# Mutations in a nanobody designed against UPF0235 protein BWZ02_01255

The target is the bacterial UPF0235 protein BWZ02_01255: MSTSPNPAAANTPAWLRPHSNGVLLRLHVQPRAGRTEVCGEFGDRLKLRVAGPPVDNKANREIIAFLAKALAVSRGEITIVRGETGRDKDVLAHGVTAAAAAAALRT

The starting nanobody, numbered sequentially along its chain, is: QVQLQESGGGLVQAGGSLRLSCAASGSISSDTLLGWYRQAPGKQRELVAVIAEDKTHYADSVKGRFTISRDNAKNTVYLQMDSLRPEDTAVYYCNALDFEPDFEDYWGQGTQVTVSS

Computed backbone of the complex, before any changes:
């Protein structure tokens, strides 16, 4: 019988789930900020302020760039899979563990 | 509860095409994220394509060659694979992610695709 805690049940934030060889991130995005930064939680989502206007996919490119840097993965490992035009977004990030992603994005 | 069954894999020459199908048994809502992943020997499973709310996304390595689609009447998601290369050789897995009422993550058993040079 394992004595290790279950990360999904005990230590995994509501906005983060292990998925395949990476994580699913659930975001609430606020564009038109002066800089891109994590701003705590918004319900069961991680709140992210995003630099620049919400036009021509600029916000989405900024989100991808920010997450790639924060998670130390290439931009190709970051995929907005849901909510591409909305404020609530679901993002797949490959090549990062749930523990590393939680540590990198903690508020 | 959802069960996923892949089909359509096989052996094909480089430059050829295959169409994978994934039939779901059970209810799939419009909010379900459907996708294809692949795993080559000795490598980690990687995203190939996903589809949600008529939006699609593809891994860079397959853009322009693969097309994901869904048929809601048949409860089926497809992956059309064109211009196949030996590096596309992998087991391909169908995935369904439900977000409501609870987060649920369903996987198929996989179908082998082998692309010979």
């Amino acid at each position: 019988m394992s004595t290790s805690p279950n990360p999904a049940a005990a230590n995994t934030p509501a906005w983060l789930r292990p998925h395949s060889n990476g994580v699913l991130l659930r975001l609430h995005v606020q564009p038109r900020a002066g800089r891109t930064e994590v701003c705590g939680e918004f319900g069961d989502r991680l709140k992210l302020r995003v630099a620049g206007p919400p036009v021509d996919n600029k916000a989405n490119r900024e989100i991808i760039a920010f997450l790639a840097k924060a998670l130390a993965v290439s931009r190709g490992e970051i995929t907005i899979v849901r909510g591409e035009t909305g404020r609530d977004k679901d993002v797949l990030a490959h090549g990062v563990t749930a523990a590393a992603a939680a540590a990198a994005l903690r508020t | 509860q959802v069960q996923l069954q892949e089909s359509g894999g096989g052996l094909v020459q480089a430059g050829g095409s295959l169409r994978l199908s994934c039939a779901a048994s059970g209810s799939i809502s419009s909010d379900t994220l459907l996708g294809w992943y692949r795993q080559a020997p000795g490598k980690q499973r990687e995203l190939v394509a996903v589809i949600a709310e008529d939006k699609t996304h593809y891994a860079d390595s397959v853009k322009g060659r693969f097309t994901i689609s869904r048929d809601n009447a048949k409860n089926t998601v497809y992956l059309q694979m064109d211009s196949l290369r030996p590096e596309d050789t992998a087991v391909y897995y169908c995935n369904a992610l439900d977000f409501e009422p609870d987060f649920e993550d369903y996987w198929g058993q996989g179908t082998q695709v082998t692309v010979s040079s």

The site lies mainly on the target's β-strands, where hydrophobic L24 and V81 sit among polar and charged residues, including R17, H19, R82 and D90. All structures and binding effects described here are predictions, not measurements. Each variant is made from the current lead, the best design so far, and compared with it.

## D to G at position 31 and L to N at position 33

This pair of CDR1 mutations scores below the starting design. Binder D31 originally forms a backbone hydrogen bond to target R82, and L33 rests against target V81. The variant cannot be placed reliably, perhaps because glycine loosens the loop or asparagine suits valine poorly.

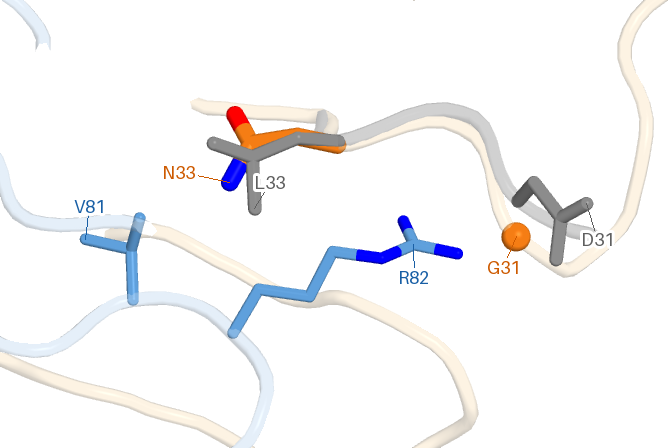
D31G and L33N laid onto the earlier pose near target V81 and R82, with old side chains gray, new ones orange and target residues blue. The close-ups each come from a single predicted structure, whose polar contacts are dashed; the text goes by what most predictions agree on, which may be fewer bonds.

## F to L at position 99

Leucine at this CDR3 position scores level with the starting design, which remains the lead. It keeps phenylalanine's contacts with target L24 and R82 but loses D90, suggesting that an aromatic ring is dispensable.

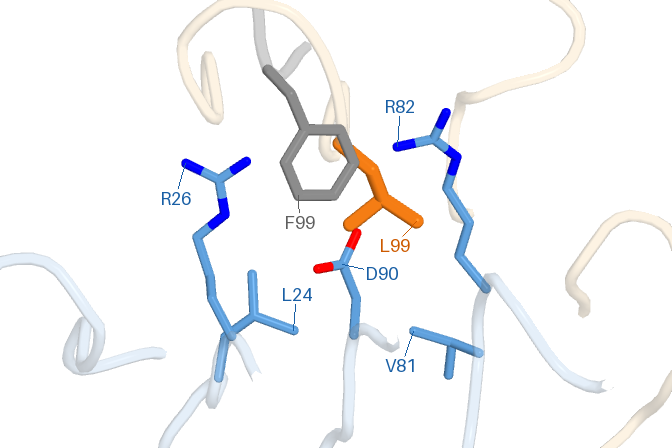
F99L near target L24, R26, V81, R82 and D90.

## N to Y at position 95

Tyrosine at the base of CDR3 scores below the lead. Binder N95 only grazes target H19, yet its replacement leaves the binding arrangement uncertain. There may be too little room for a ring.

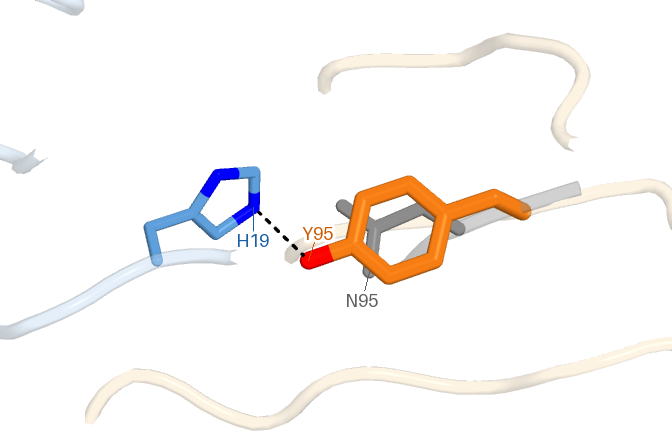
N95Y near target H19.

## F to G at position 103

This CDR3 mutation scores far above the starting design and becomes the current lead. Phenylalanine lies against target R17 and L24, whereas glycine hydrogen-bonds to R17 through its backbone. Binder D98 gains a backbone bond to R17 too, while binder L97 reaches target L24 and binder L33 reaches target L92; binder D31 loses its backbone bond to target R82. Removing the ring plausibly lets the loop settle around R17.

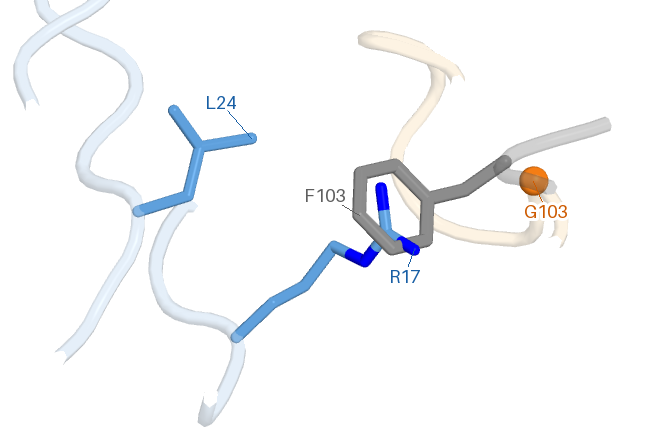
F103G near target R17 and L24.

## F to Y at position 99

Adding a hydroxyl to this ring gives a variant that scores far below the lead. Binder F99 now contacts target L24, V81, R82 and D90, with a backbone bond to R26. Tyrosine yields no dependable model of the complex, possibly because its polar tip fits poorly in this partly hydrophobic spot.

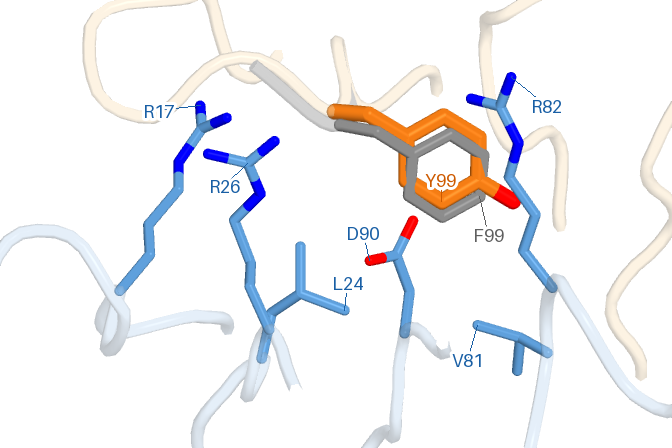
F99Y near target R17, L24, R26, V81, R82 and D90.

## E to D at position 104

The shorter acid scores about the same as the lead and is not retained. Both side chains merely brush target R17. A new hydrogen bond from binder N95 to target H19 brings no evident benefit.

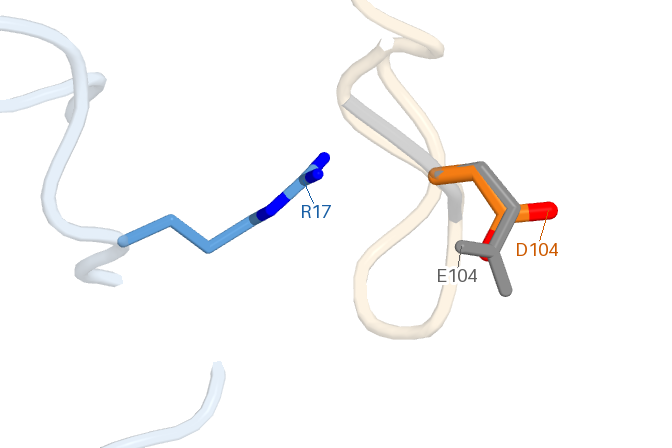
E104D near target R17.

## D to E at position 98 and G to L at position 103

Together, these CDR3 mutations score far below the lead. Binder L103 keeps the backbone bond to target R17 and adds contacts with R17 and L24. However, binder residues 98 and 100 lose their backbone bonds to R17, and F99 loses its hold on target R26 and V81. Either mutation could be displacing the loop.

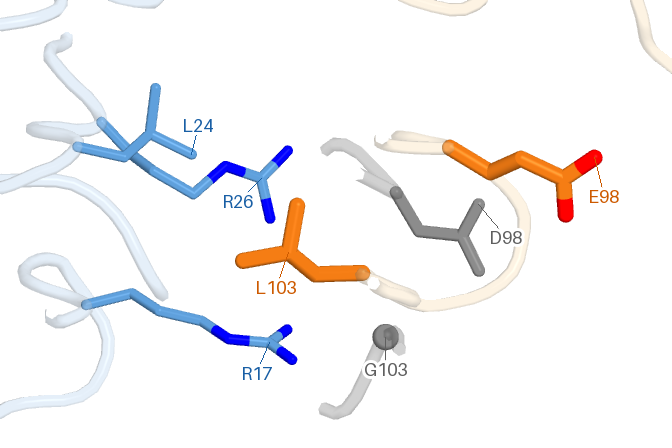
D98E and G103L near target R17, L24 and R26.

## F to W at position 99 and D to A at position 105

The variant scores far below the lead, and its position on the target is unresolved. Tryptophan may crowd binder F99's place beside target L24 and V81, while alanine cannot reproduce binder D105's hydrogen bond to target H19. The two effects cannot be separated.

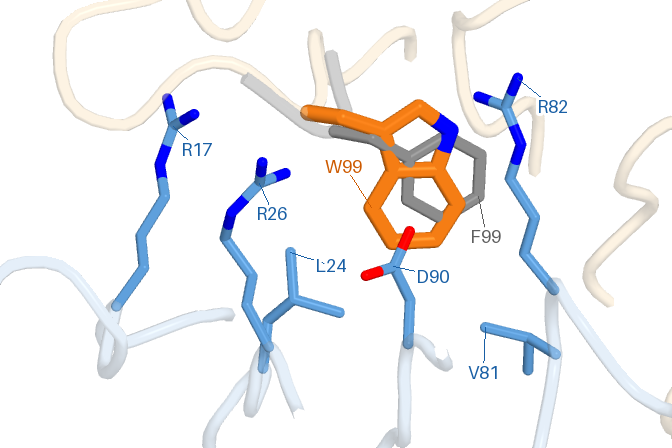
F99W near target R17, L24, R26, V81, R82 and D90.

## D to P at position 31 and L to Y at position 33

These CDR1 changes score far below the lead. Proline removes binder D31's salt bridge to target R82. Tyrosine trades binder L33's contacts with target V81 and L92 for contact with R82 and a hydrogen bond to D90. Binder F99 also shifts from R82 toward target V91 and L92, so the pair appears to disturb more than CDR1.

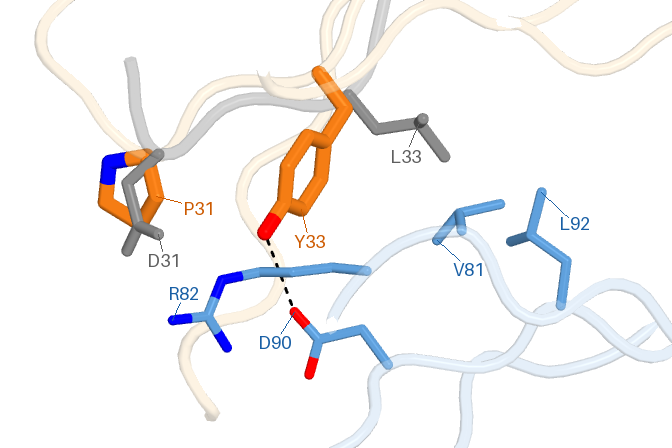
D31P and L33Y near target V81, R82, D90 and L92.

## D to E at position 105

Lengthening this CDR3 acid produces a variant scoring far below the lead. Aspartate hydrogen-bonds to target H19, which glutamate scarcely contacts. The bond from binder Q44 to target N21 also disappears. With charge unchanged, the position seems to depend on precise reach.

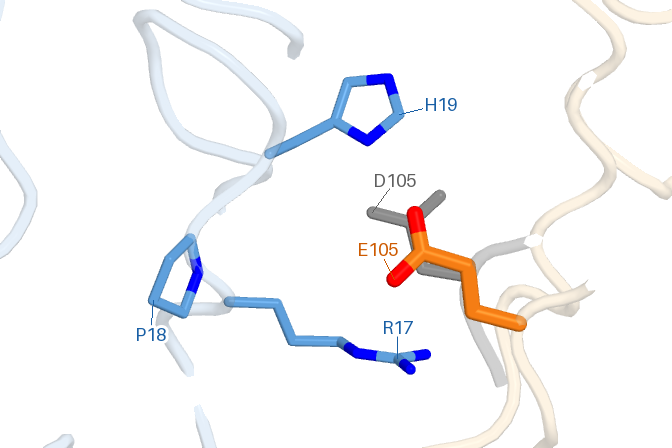
D105E near target R17, P18 and H19.

## H to F at position 57

Phenylalanine in this CDR2 position scores far below the lead. Histidine lies against target T79 and V81 and hydrogen-bonds to the backbone of I80. Phenylalanine touches all three but has no ring nitrogen to form that bond, which probably leaves a polar group on the target's strand unsatisfied.

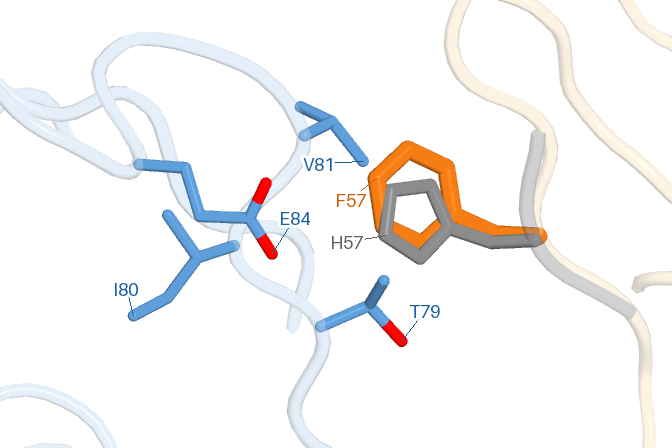
H57F near target T79, I80, V81 and E84.

## A to L at position 52

This CDR2 mutation scores above the lead and is carried forward. Alanine hardly reaches target V81, whereas leucine extends to R82, whose long aliphatic stem can support a hydrophobic side chain. Binder E100 also gains a salt bridge to target R26. These additions apparently outweigh the lost contacts of binder L33 and L97 with target L92 and L24, respectively.

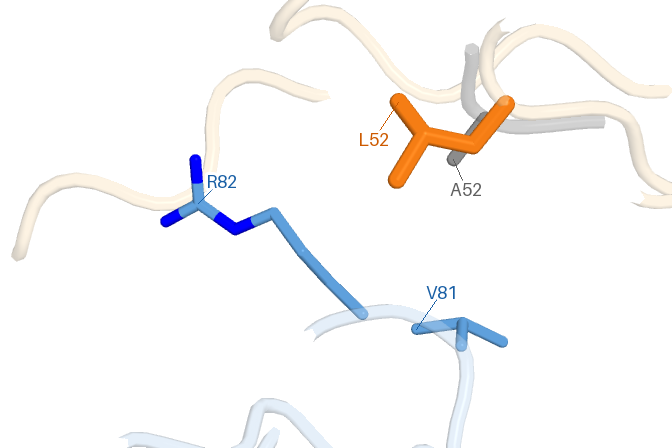
A52L near target V81 and R82.

## L to F at position 97 and D to F at position 98

With two adjacent phenylalanines in CDR3, the variant scores far below the lead. Beforehand, binder L97 contacts target H19, and binder D98 makes a backbone bond to target R17. No convincing complex emerges afterward, so contacts cannot show which mutation is responsible.

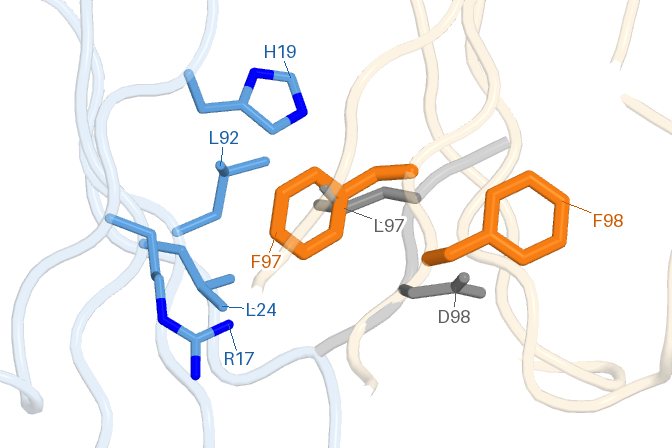
L97F and D98F near target R17, H19, L24 and L92.

## L to F at position 97 and F to L at position 99

This exchange within CDR3 scores above the lead and replaces it. Binder F97 spans target R17, H19 and L24, where leucine reached only H19. Binder L99 retains target L24, V81 and R82 but gives up D90 and the backbone bond to R26. Binder E100 moves its salt bridge from target R26 to R82 and escapes the like charge of target D44, while binder N95 bonds to H19.

The ring may be better placed at 97, although neither mutation is isolated on this lead. Its tolerance here casts suspicion on F98, or on three consecutive rings, in the preceding variant.

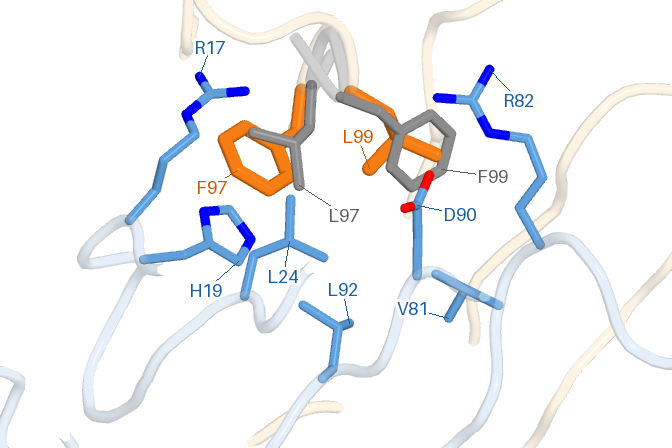
L97F and F99L near target R17, H19, L24, V81, R82, D90 and L92.

## L to I at position 52 and D to M at position 98

The combination scores below the lead. Binder I52 still meets target R82, and binder M98 keeps the backbone bond to target R17. Any cost may be indirect, since binder N95 loses its bond to target H19 and binder L99 leaves target V81.

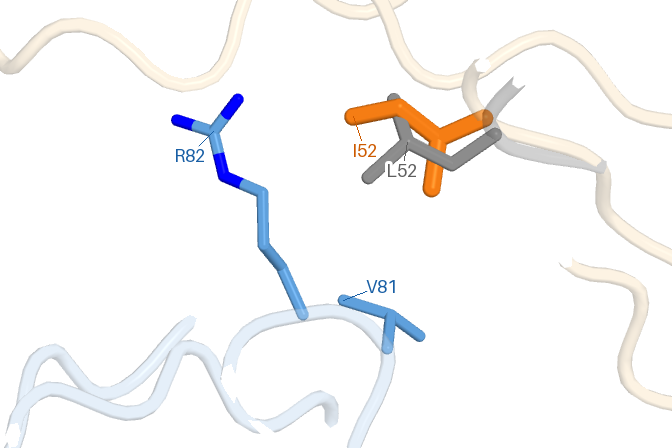
L52I near target V81 and R82.

## N to H at position 95 and P to D at position 101

These CDR3 mutations score below the lead. Histidine touches target H19 without asparagine's hydrogen bond, and binder D105 loses its bond there as well. Binder P101 rests against target R26, whereas aspartate makes a backbone bond to R17 as binder E100 loses one. New framework bonds to target H94 and N21 do not appear to compensate.

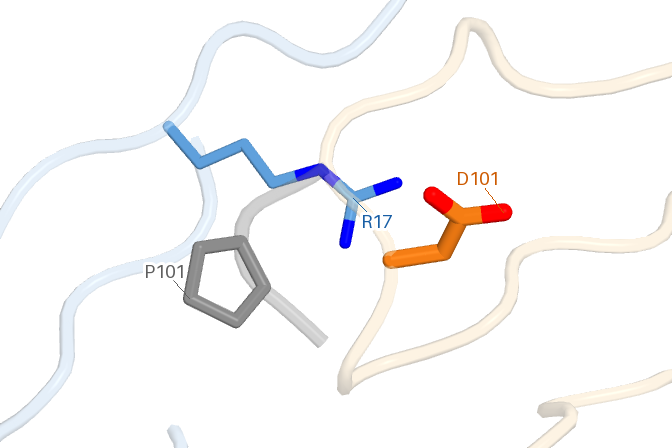
P101D near target R17, with the old binder laid onto the new pose.

## G to R at position 103

Arginine scores below the glycine-bearing lead. The backbone bond to target R17 survives, but binder N95's bond to target H19 does not. Added bulk may constrain the loop, and a positive charge near R17 could contribute.

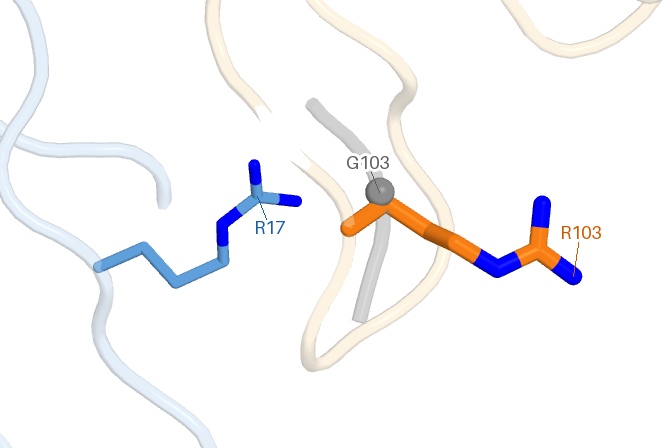
G103R near target R17.

## G to Y at position 103

Tyrosine scores far below the lead. It preserves the backbone bond to target R17, and binder Y37 gains contact with target H19, so the contacts do not explain the drop. Glycine's advantage over every alternative tried suggests that small size or backbone freedom matters.

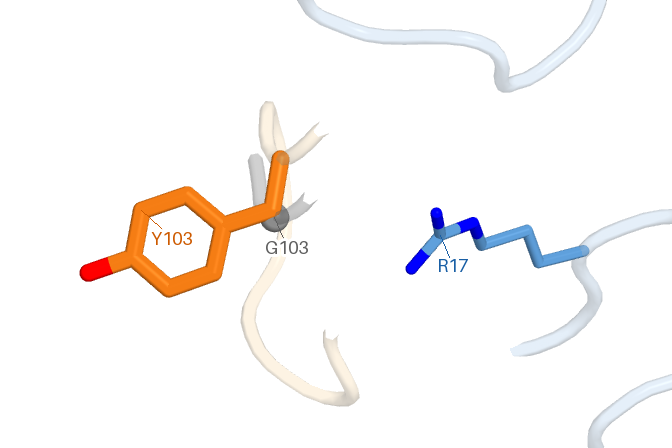
G103Y near target R17.

## The resulting design

The best design carries A52L, L97F, F99L and F103G: QVQLQESGGGLVQAGGSLRLSCAASGSISSDTLLGWYRQAPGKQRELVAVILEDKTHYADSVKGRFTISRDNAKNTVYLQMDSLRPEDTAVYYCNAFDLEPDGEDYWGQGTQVTVSS

It scores far above the starting nanobody, and its interface is predicted with confidence.

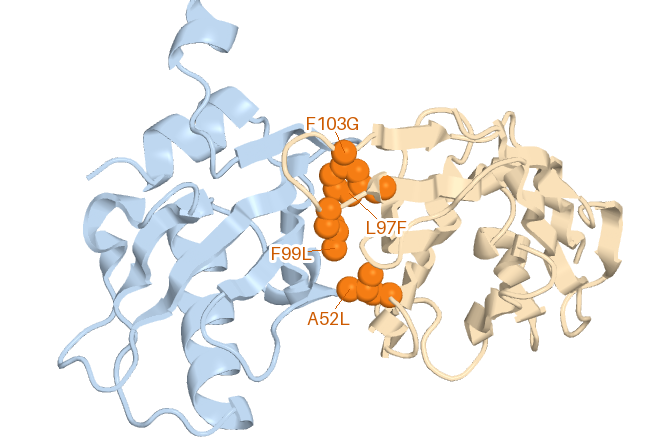
The final complex, with the target pale blue, the binder pale orange and side chains that differ from the start as orange spheres.

## What the target favors

The predictions favor a CDR3 that meets target R17 through backbone hydrogen bonds from binder positions 98, 100 and 103, with glycine at 103. Aspartate at 98 is the cautious choice, although it is only ever replaced alongside another mutation. Binder F97 and L99 together cover the surface around target L24, while L33 meets target V81. Target R82 accommodates both a hydrophobic neighbor, binder L52, and acidic partners, binder D31 and E100.

Polar contacts appear to need exact geometry: the models prefer short N95 and D105 on the binder beside target H19, and binder H57 against the backbone of target I80. Binder framework residues Y37, R45, L47 and W107 complete the interface at target H19, S20, N21 and H94. For predicted binding, the changes to avoid are bulk at binder positions 95 and 103, tyrosine at 99, a longer acid at 105, and a ring at 57 that cannot form histidine's hydrogen bond.